# Reshaping a nanobody's interface with an ester cyclase

The target is an ester cyclase from Actinomycetes.

Target sequence: MRGDASVQDANKALARYWFDEGWTRGNVGVADRVFAPGFLLDGEPVGPEGPRRSVRRRHAAFAGLTVEVGLQIAEGPWVATWFTTRATHVGEFAGIAPTGRTVTSEGVQLWRVEDGLVVEDRNVFDLWKVLSQLGATNRNG

Starting nanobody, numbered sequentially rather than by an antibody scheme: QLQLVESGGGLVQAGGSMRLSCAASRNIRGYDIGWHRQAPGKQRELVAKINNFLTGYADSVKGRFTISRDNTKNTVYLQMNSLKVEDTAVYYCAAVHRQTFKLYWGQGTQVTVSS

Predicted structure:
């Protein structure tokens, strides 16, 4: 039981490390230390390159991206992290030209961790909230 | 390429109910789905949304509209109860892919609420 709690604390720290280094700082080079070679994103085997692409894509469209970690819950190999984001829309996103608007969102990241590496990510991110703030529903088509 | 086809619209009296369907041409598990509407002379607005875990609603429809999905039929539904004249609009189903951010729209279905 004490070993399980220590593993759970390590899994929470791993998630916070990725939010800080990967998402907020854009340091995609750490992905190999966080994600397993067979890492699954919503069931798709993308490996560490998947998260690298996601961060690059986000930083290309959004400046000043910060991700704040809120509640974290862990059980066994699973860690869930409630997070919020803030960023400024400076590049094309979902077909929308830069608006200069500050957008916020929140989500929950659910990770499964094995041997200190993330093997699976299932997350809920409020993408419609972001798109609505950018005026995506005001477009024709 | 994802195709979305809405159905179930038509004429309904105020206070009535109607259920819209949005049939997708393929698996929708990787997509966030939303129902939008556009009333004459107004901008399109999101009225309901659904992802793998959560639903959300515009304040103007809370308690009256319910979004749901059947992944086995690749279909999303909008149950609309206690309809008001101001609910008159073309209703559009939309899907955005969580990883690529590609956004797809249906052709729309007209809902007309008569007093």
């Amino acid at each position: 039981m004490r070993g399980d709690a220590s593993v759970q604390d390590a899994n929470k720290a791993l998630a916070r490390y990725w939010f800080d280094e990967g998402w907020t700082r854009g340091n995609v080079g750490v992905a190999d230390r966080v994600f397993a070679p067979g890492f699954l994103l919503d069931g798709e085997p993308v490996g560490p390159e998947g998260p690298r692409r996601s961060v690059r894509r986000r930083h290309a469209a959004f400046a000043g991206l910060t991700v704040e970690v809120g509640l974290q819950i862990a059980e066994g190999p699973w860690v869930a992290t409630w997070f919020t984001t803030r960023a400024t829309h400076v590049g094309e996103f979902a077909g929308i030209a830069p608006t200069g608007r500050t957008v916020t969102s929140e989500g929950v990241q659910l990770w499964r961790v094995e041997d200190g590496l993330v093997v699976e990510d299932r997350n809920v991110f409020d993408l419609w909230k972001v798109l609505s703030q950018l005026g995506a529903t005001n477009r024709n088509g | 390429q994802l195709q979305l086809v809405e159905s179930g619209g038509g004429l309904v009296q105020a206070g009535g109910s109607m259920r819209l369907s949005c049939a997708a041409s393929r698996n929708i598990r990787g997509y966030d789905i939303g129902w939008h509407r556009q009333a004459p002379g107004k901008q399109r607005e999101l009225v309901a949304k659904i992802n793998n875990f959560l639903t959300g609603y515009a304040d103007s429809v809370k308690g009256r509209f319910t979004i749901s999905r059947d992944n086995t039929k690749n279909t999303v539904y909008l149950q609309m109860n206690s309809l008001k004249v101001e609910d008159t609009a073309v209703y559009y189903c939309a899907a955005v892919h969580r990883q690529t951010f590609k956004l797809y729209w249906g052709q729309g279905t007209q809902v007309t609420v008569s007093s």

Nothing here has been assayed: the structures and all effects on binding are computed predictions.

## Round 1: position 95

The starting nanobody, our first baseline, receives leucine in place of Ala95, a CDR3 residue that only grazes the target's Trp128. The substitution is predicted to be tolerated, without benefit, and alanine stays. Leucine also just brushes that tryptophan, so its extra bulk probably adds little to the interface.

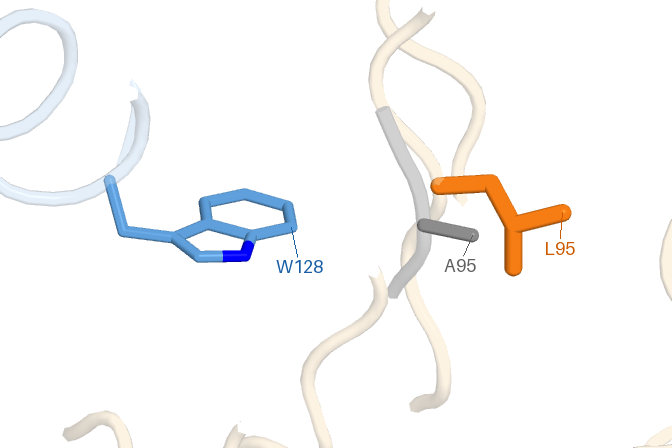
Leucine (orange) in place of Ala95 (gray), with the target's Trp128 (blue). In every panel, a dashed line is a polar contact in that particular model; only those that persist from model to model count as bonds in the text.

## Round 2: position 34

In CDR1, glutamine goes in place of Gly34, which also lies at the fringe of target Trp128. The modelled interface deteriorates, and glycine is retained. Glutamine does rest against the tryptophan, but the pose shifts: the binder's Leu46 and Lys49 come off that ring, and Lys49 loses its salt bridge to target Asp126. Glycine seems to leave room that the indole needs.

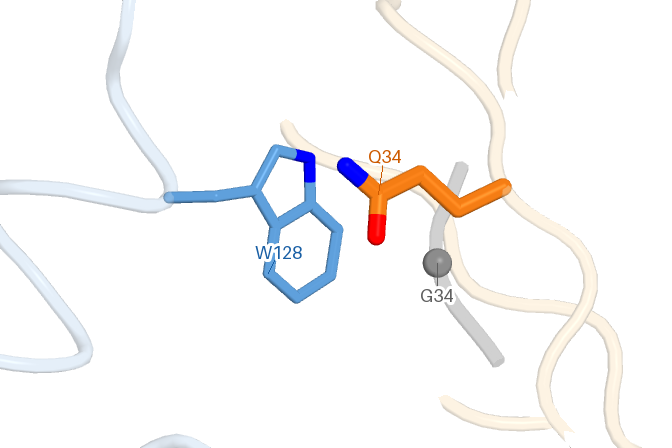
Glutamine in place of Gly34, beside target Trp128.

## Round 3: position 52

Next comes tyrosine in place of Asn52, a CDR2 residue with no consistent partner on the target. This variant is predicted to bind more tightly and becomes the baseline. The tyrosine hydrogen-bonds to target Asp42 and lies against Val124. A long aromatic side chain with a hydroxyl tip plausibly suits a spot where a carboxylate adjoins a hydrophobic surface.

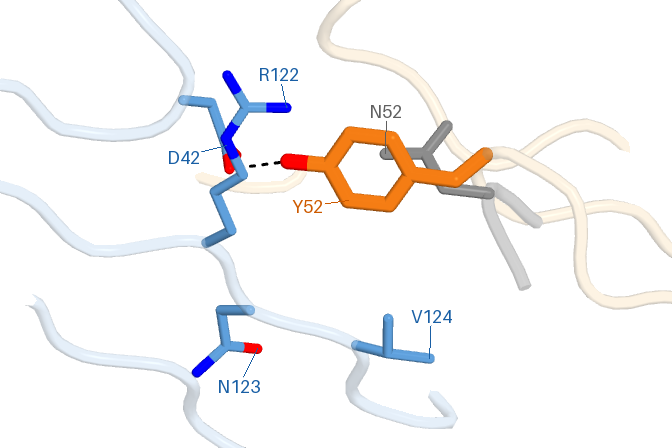
Tyrosine in place of Asn52, with target Asp42, Arg122, Asn123 and Val124.

## Round 4: position 101

This round puts histidine in place of Phe101, whose ring in CDR3 contacts the target's Arg57, Phe93 and Leu127. The modelled interface improves, and histidine is carried forward. It still meets Phe93 and Leu127 but gives up Arg57. A smaller, more polar ring may suit this border between hydrophobic and charged residues, though the contacts alone do not explain the gain.

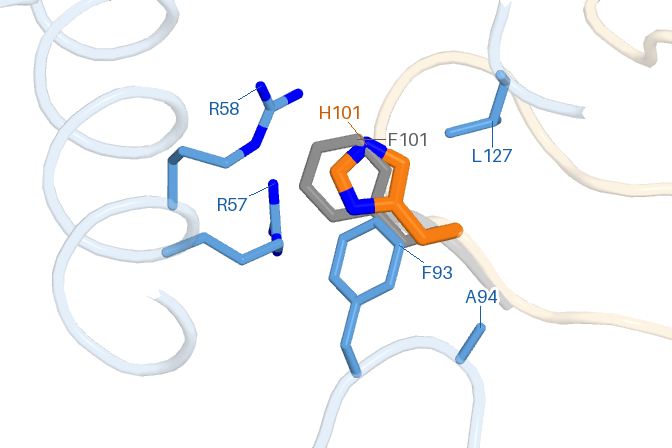
Histidine in place of Phe101, among target Arg57, Arg58, Phe93, Ala94 and Leu127.

## Round 5: positions 32 and 52

Two substitutions arrive together: serine in place of Asp32 and glycine in place of Tyr52. The CDR1 aspartate skims target Phe125, Leu127 and Trp128, while the tyrosine engages target Asp42 and Val124. Predicted binding is about the same, so the baseline stands. Ser32 forms hydrogen bonds with Trp128, one involving backbone, whereas Gly52 makes no lasting contact. A gain at one site may offset a loss at the other, but neither substitution is tested alone.

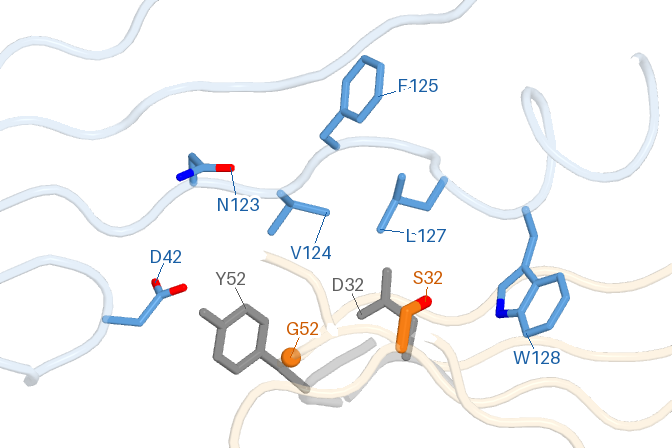
Serine in place of Asp32 and glycine in place of Tyr52, with target Asp42, Asn123, Val124, Phe125, Leu127 and Trp128.

## Round 6: position 99

CDR3 takes aspartate in place of Gln99, which leans on target Leu41 and has a backbone hydrogen bond with target Arg57. The modelled interface is neither better nor worse, and glutamine remains. Aspartate preserves both contacts, adding a hydrogen bond to target Ser54 and a salt bridge with Arg57. The cost of stripping water from a carboxylate may cancel what these bonds offer.

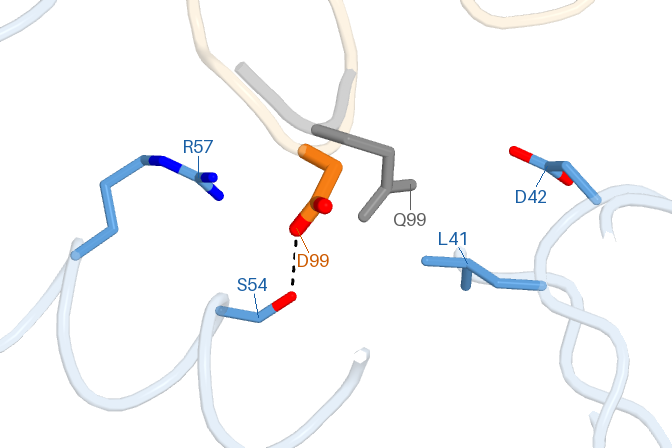
Aspartate in place of Gln99, with target Leu41, Asp42, Ser54 and Arg57.

## Round 7: positions 49 and 52

Here CDR2 carries proline in place of Lys49 and leucine in place of Tyr52. The lysine pairs with target Asp126 and lies along Trp128; the tyrosine spans target Asp42 and Val124. The double variant is predicted to bind more weakly and is set aside. Pro49 scarcely reaches Trp128 and cannot form a salt bridge, while Leu52 only brushes target Asp42, Arg122 and Asn123. Either loss could be responsible, as could proline's constraint on the backbone.

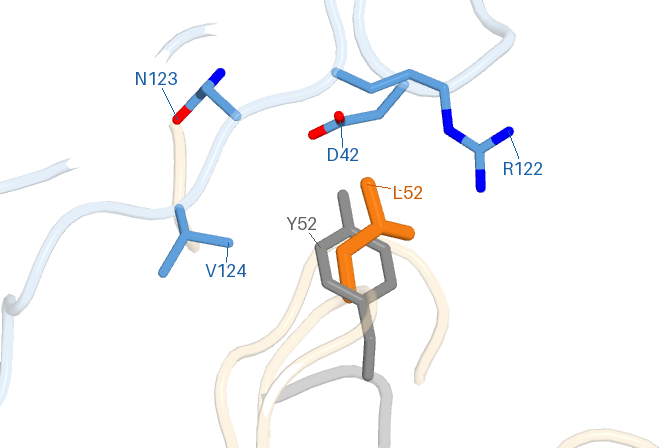
Leucine in place of Tyr52, with target Asp42, Arg122, Asn123 and Val124.

## Round 8: position 51

Methionine goes in place of Asn51, a CDR2 residue that sits against target Val124 in the baseline. Predicted binding hardly moves, and asparagine is kept. Methionine makes the same contact, which suggests that a longer, greasier side chain finds nothing more to use here.

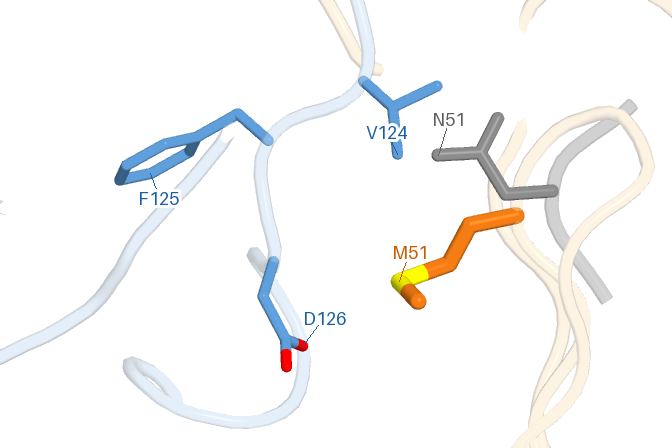
Methionine in place of Asn51, near target Val124, Phe125 and Asp126.

## Round 9: position 29

CDR1 receives lysine in place of Arg29, which has no stable contact with the target. The substitution is predicted to be tolerated, leaving the baseline as it is. Lysine keeps the positive charge and makes only glancing contact with target Asp42, so the position is probably too peripheral for such a conservative exchange to matter.

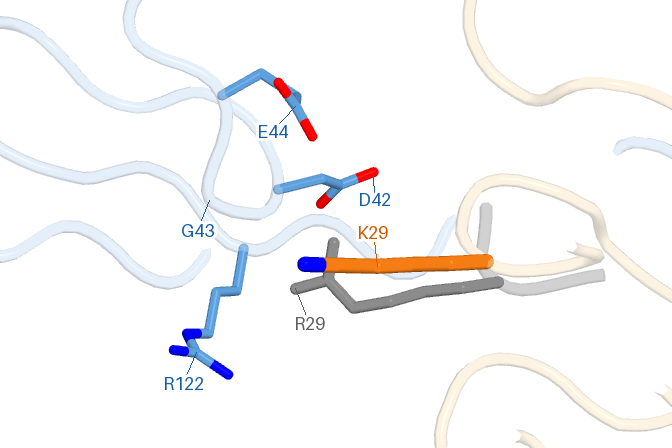
Lysine in place of Arg29, with target Asp42, Gly43, Glu44 and Arg122.

## Round 10: position 51

Back in CDR2, proline goes in place of Asn51, the neighbour of target Val124. The model predicts weaker binding, so asparagine stays. Proline hardly meets the valine, and the binder's Tyr52 loses its hydrogen bond to target Asp42. Since methionine is tolerated here, the likely trouble is proline's rigid backbone, which may misalign the adjacent tyrosine.

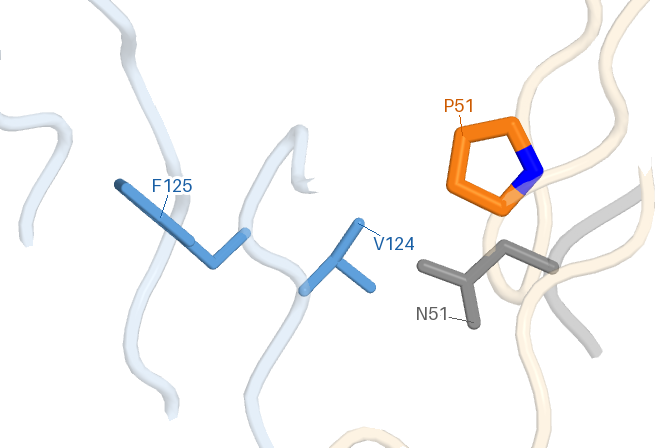
Proline in place of Asn51, with target Val124 and Phe125.

## Round 11: position 96

This round tries tryptophan in place of Val96, a CDR3 residue nestled against target Leu127, Trp128 and Leu131. The modelled interface deteriorates sharply, and the substitution is dropped. Tryptophan retains those partners and also reaches target Phe93 and Ala94. In CDR2, however, Tyr52 loses target Asp42 and Val124, and the binder's Leu54 leaves Val124 too. The large ring probably acts as a wedge, gaining local contact while lifting another loop away.

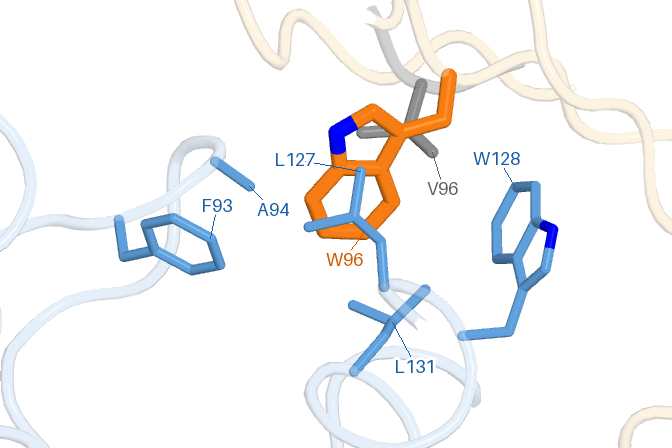
Tryptophan in place of Val96, among target Phe93, Ala94, Leu127, Trp128 and Leu131.

## Round 12: position 52

The binder now has threonine in place of Tyr52, which contacts target Asp42 and Val124. This is predicted to be damaging, and tyrosine remains. Threonine finds no steady partner, much like asparagine and glycine before it. It has a hydroxyl but apparently lacks the reach to use it. This single substitution also supports the idea that Ser32 compensates for the missing tyrosine in round 5.

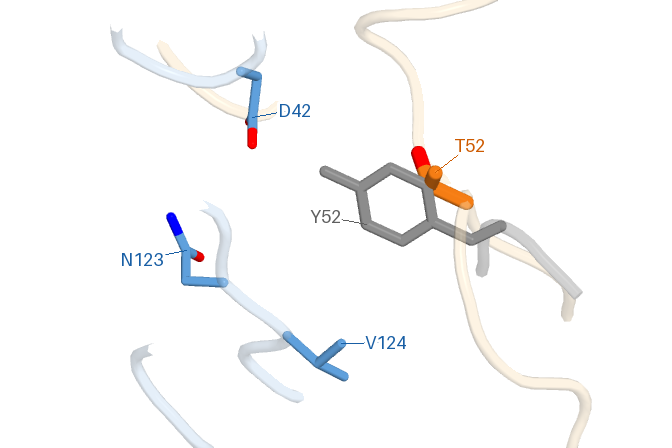
Threonine in place of Tyr52, with target Asp42, Asn123 and Val124.

## Round 13: position 96

Lysine goes in place of Val96, which faces the target's Leu127, Trp128 and Leu131. The variant is predicted to bind far more weakly and is not kept. The model cannot place this binder reliably, so there are no new contacts to interpret. A reasonable inference is that this hydrophobic helical surface cannot accommodate a buried charge.

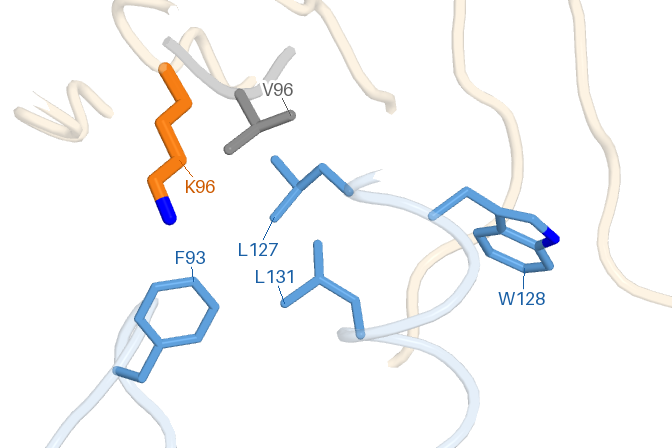
Lysine in place of Val96, with target Phe93, Leu127, Trp128 and Leu131.

## Round 14: positions 32 and 96

This round combines asparagine in place of Asp32 with isoleucine in place of Val96. The aspartate lightly touches target Phe125, Leu127 and Trp128, and the valine sits on target Leu127, Trp128 and Leu131. The pair is predicted to be advantageous, and both enter the baseline. Each new residue keeps its predecessor's partners. Isoleucine may fill the space more snugly, and asparagine removes a charge beside hydrophobic residues, but the credit cannot be assigned to either.

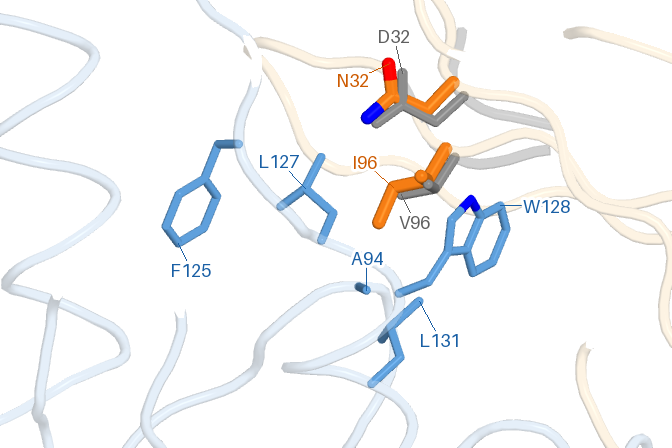
Isoleucine in place of Val96 and asparagine in place of Asp32, with target Ala94, Phe125, Leu127, Trp128 and Leu131.

## Round 15: position 103

CDR3 takes alanine in place of Leu103, which covers target Ala94, Trp128 and Leu131. Predicted binding becomes much weaker, and leucine is retained. Alanine keeps only a faint contact with target Ala94. Shortening the side chain probably opens a gap in the hydrophobic centre of the interface.

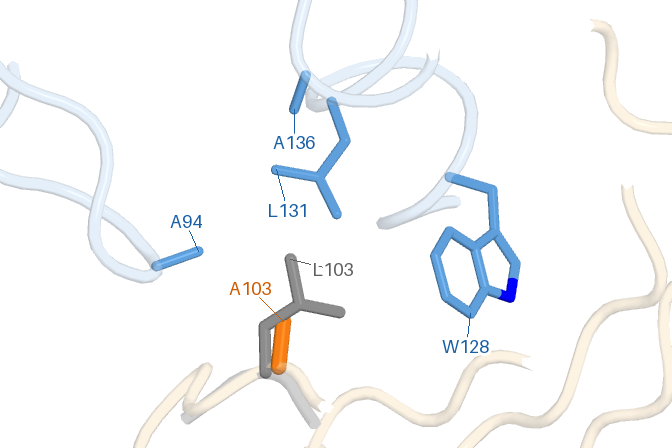
Alanine in place of Leu103, with target Ala94, Trp128, Leu131 and Ala136.

## The resulting design

The best design is the baseline from round 14, carrying Asn32, Tyr52, Ile96 and His101. It is predicted to bind far more tightly than the starting nanobody, and its interface is modelled with confidence.

Final sequence: QLQLVESGGGLVQAGGSMRLSCAASRNIRGYNIGWHRQAPGKQRELVAKINYFLTGYADSVKGRFTISRDNTKNTVYLQMNSLKVEDTAVYYCAAIHRQTHKLYWGQGTQVTVSS

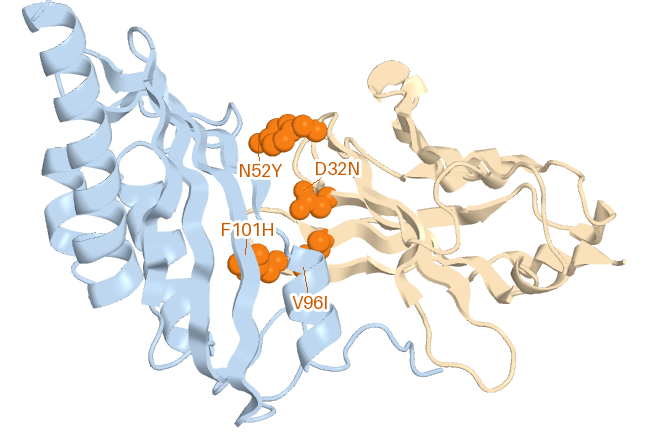
The whole final complex, with the target pale blue, the binder pale orange and the substituted side chains as orange spheres.

## What this target wants from a binder

The predictions favor a close hydrophobic fit around the target's Leu127, Trp128 and Leu131. On the binder, that means valine or isoleucine at 96, leucine's bulk at 103 and the space left by Gly34. The binder's His36, Leu46, Lys49 and Ala94 also surround Trp128, and histidine is preferred to phenylalanine at 101, beside target Phe93 and Leu127.

Around this centre, the predictions favor tyrosine at 52, reaching both target Asp42 and Val124. The best model also retains salt bridges from binder Lys49 to target Asp126 and from binder Arg98 to target Asp42, although neither is tested in isolation.

The predictions argue against a bulky ring or a positive charge at binder position 96, truncation at 103, glutamine at 34, and proline at 51. Extra contacts alone promise little: those at 99 bring no predicted gain, and those at 34 and 96 come at the expense of contacts elsewhere.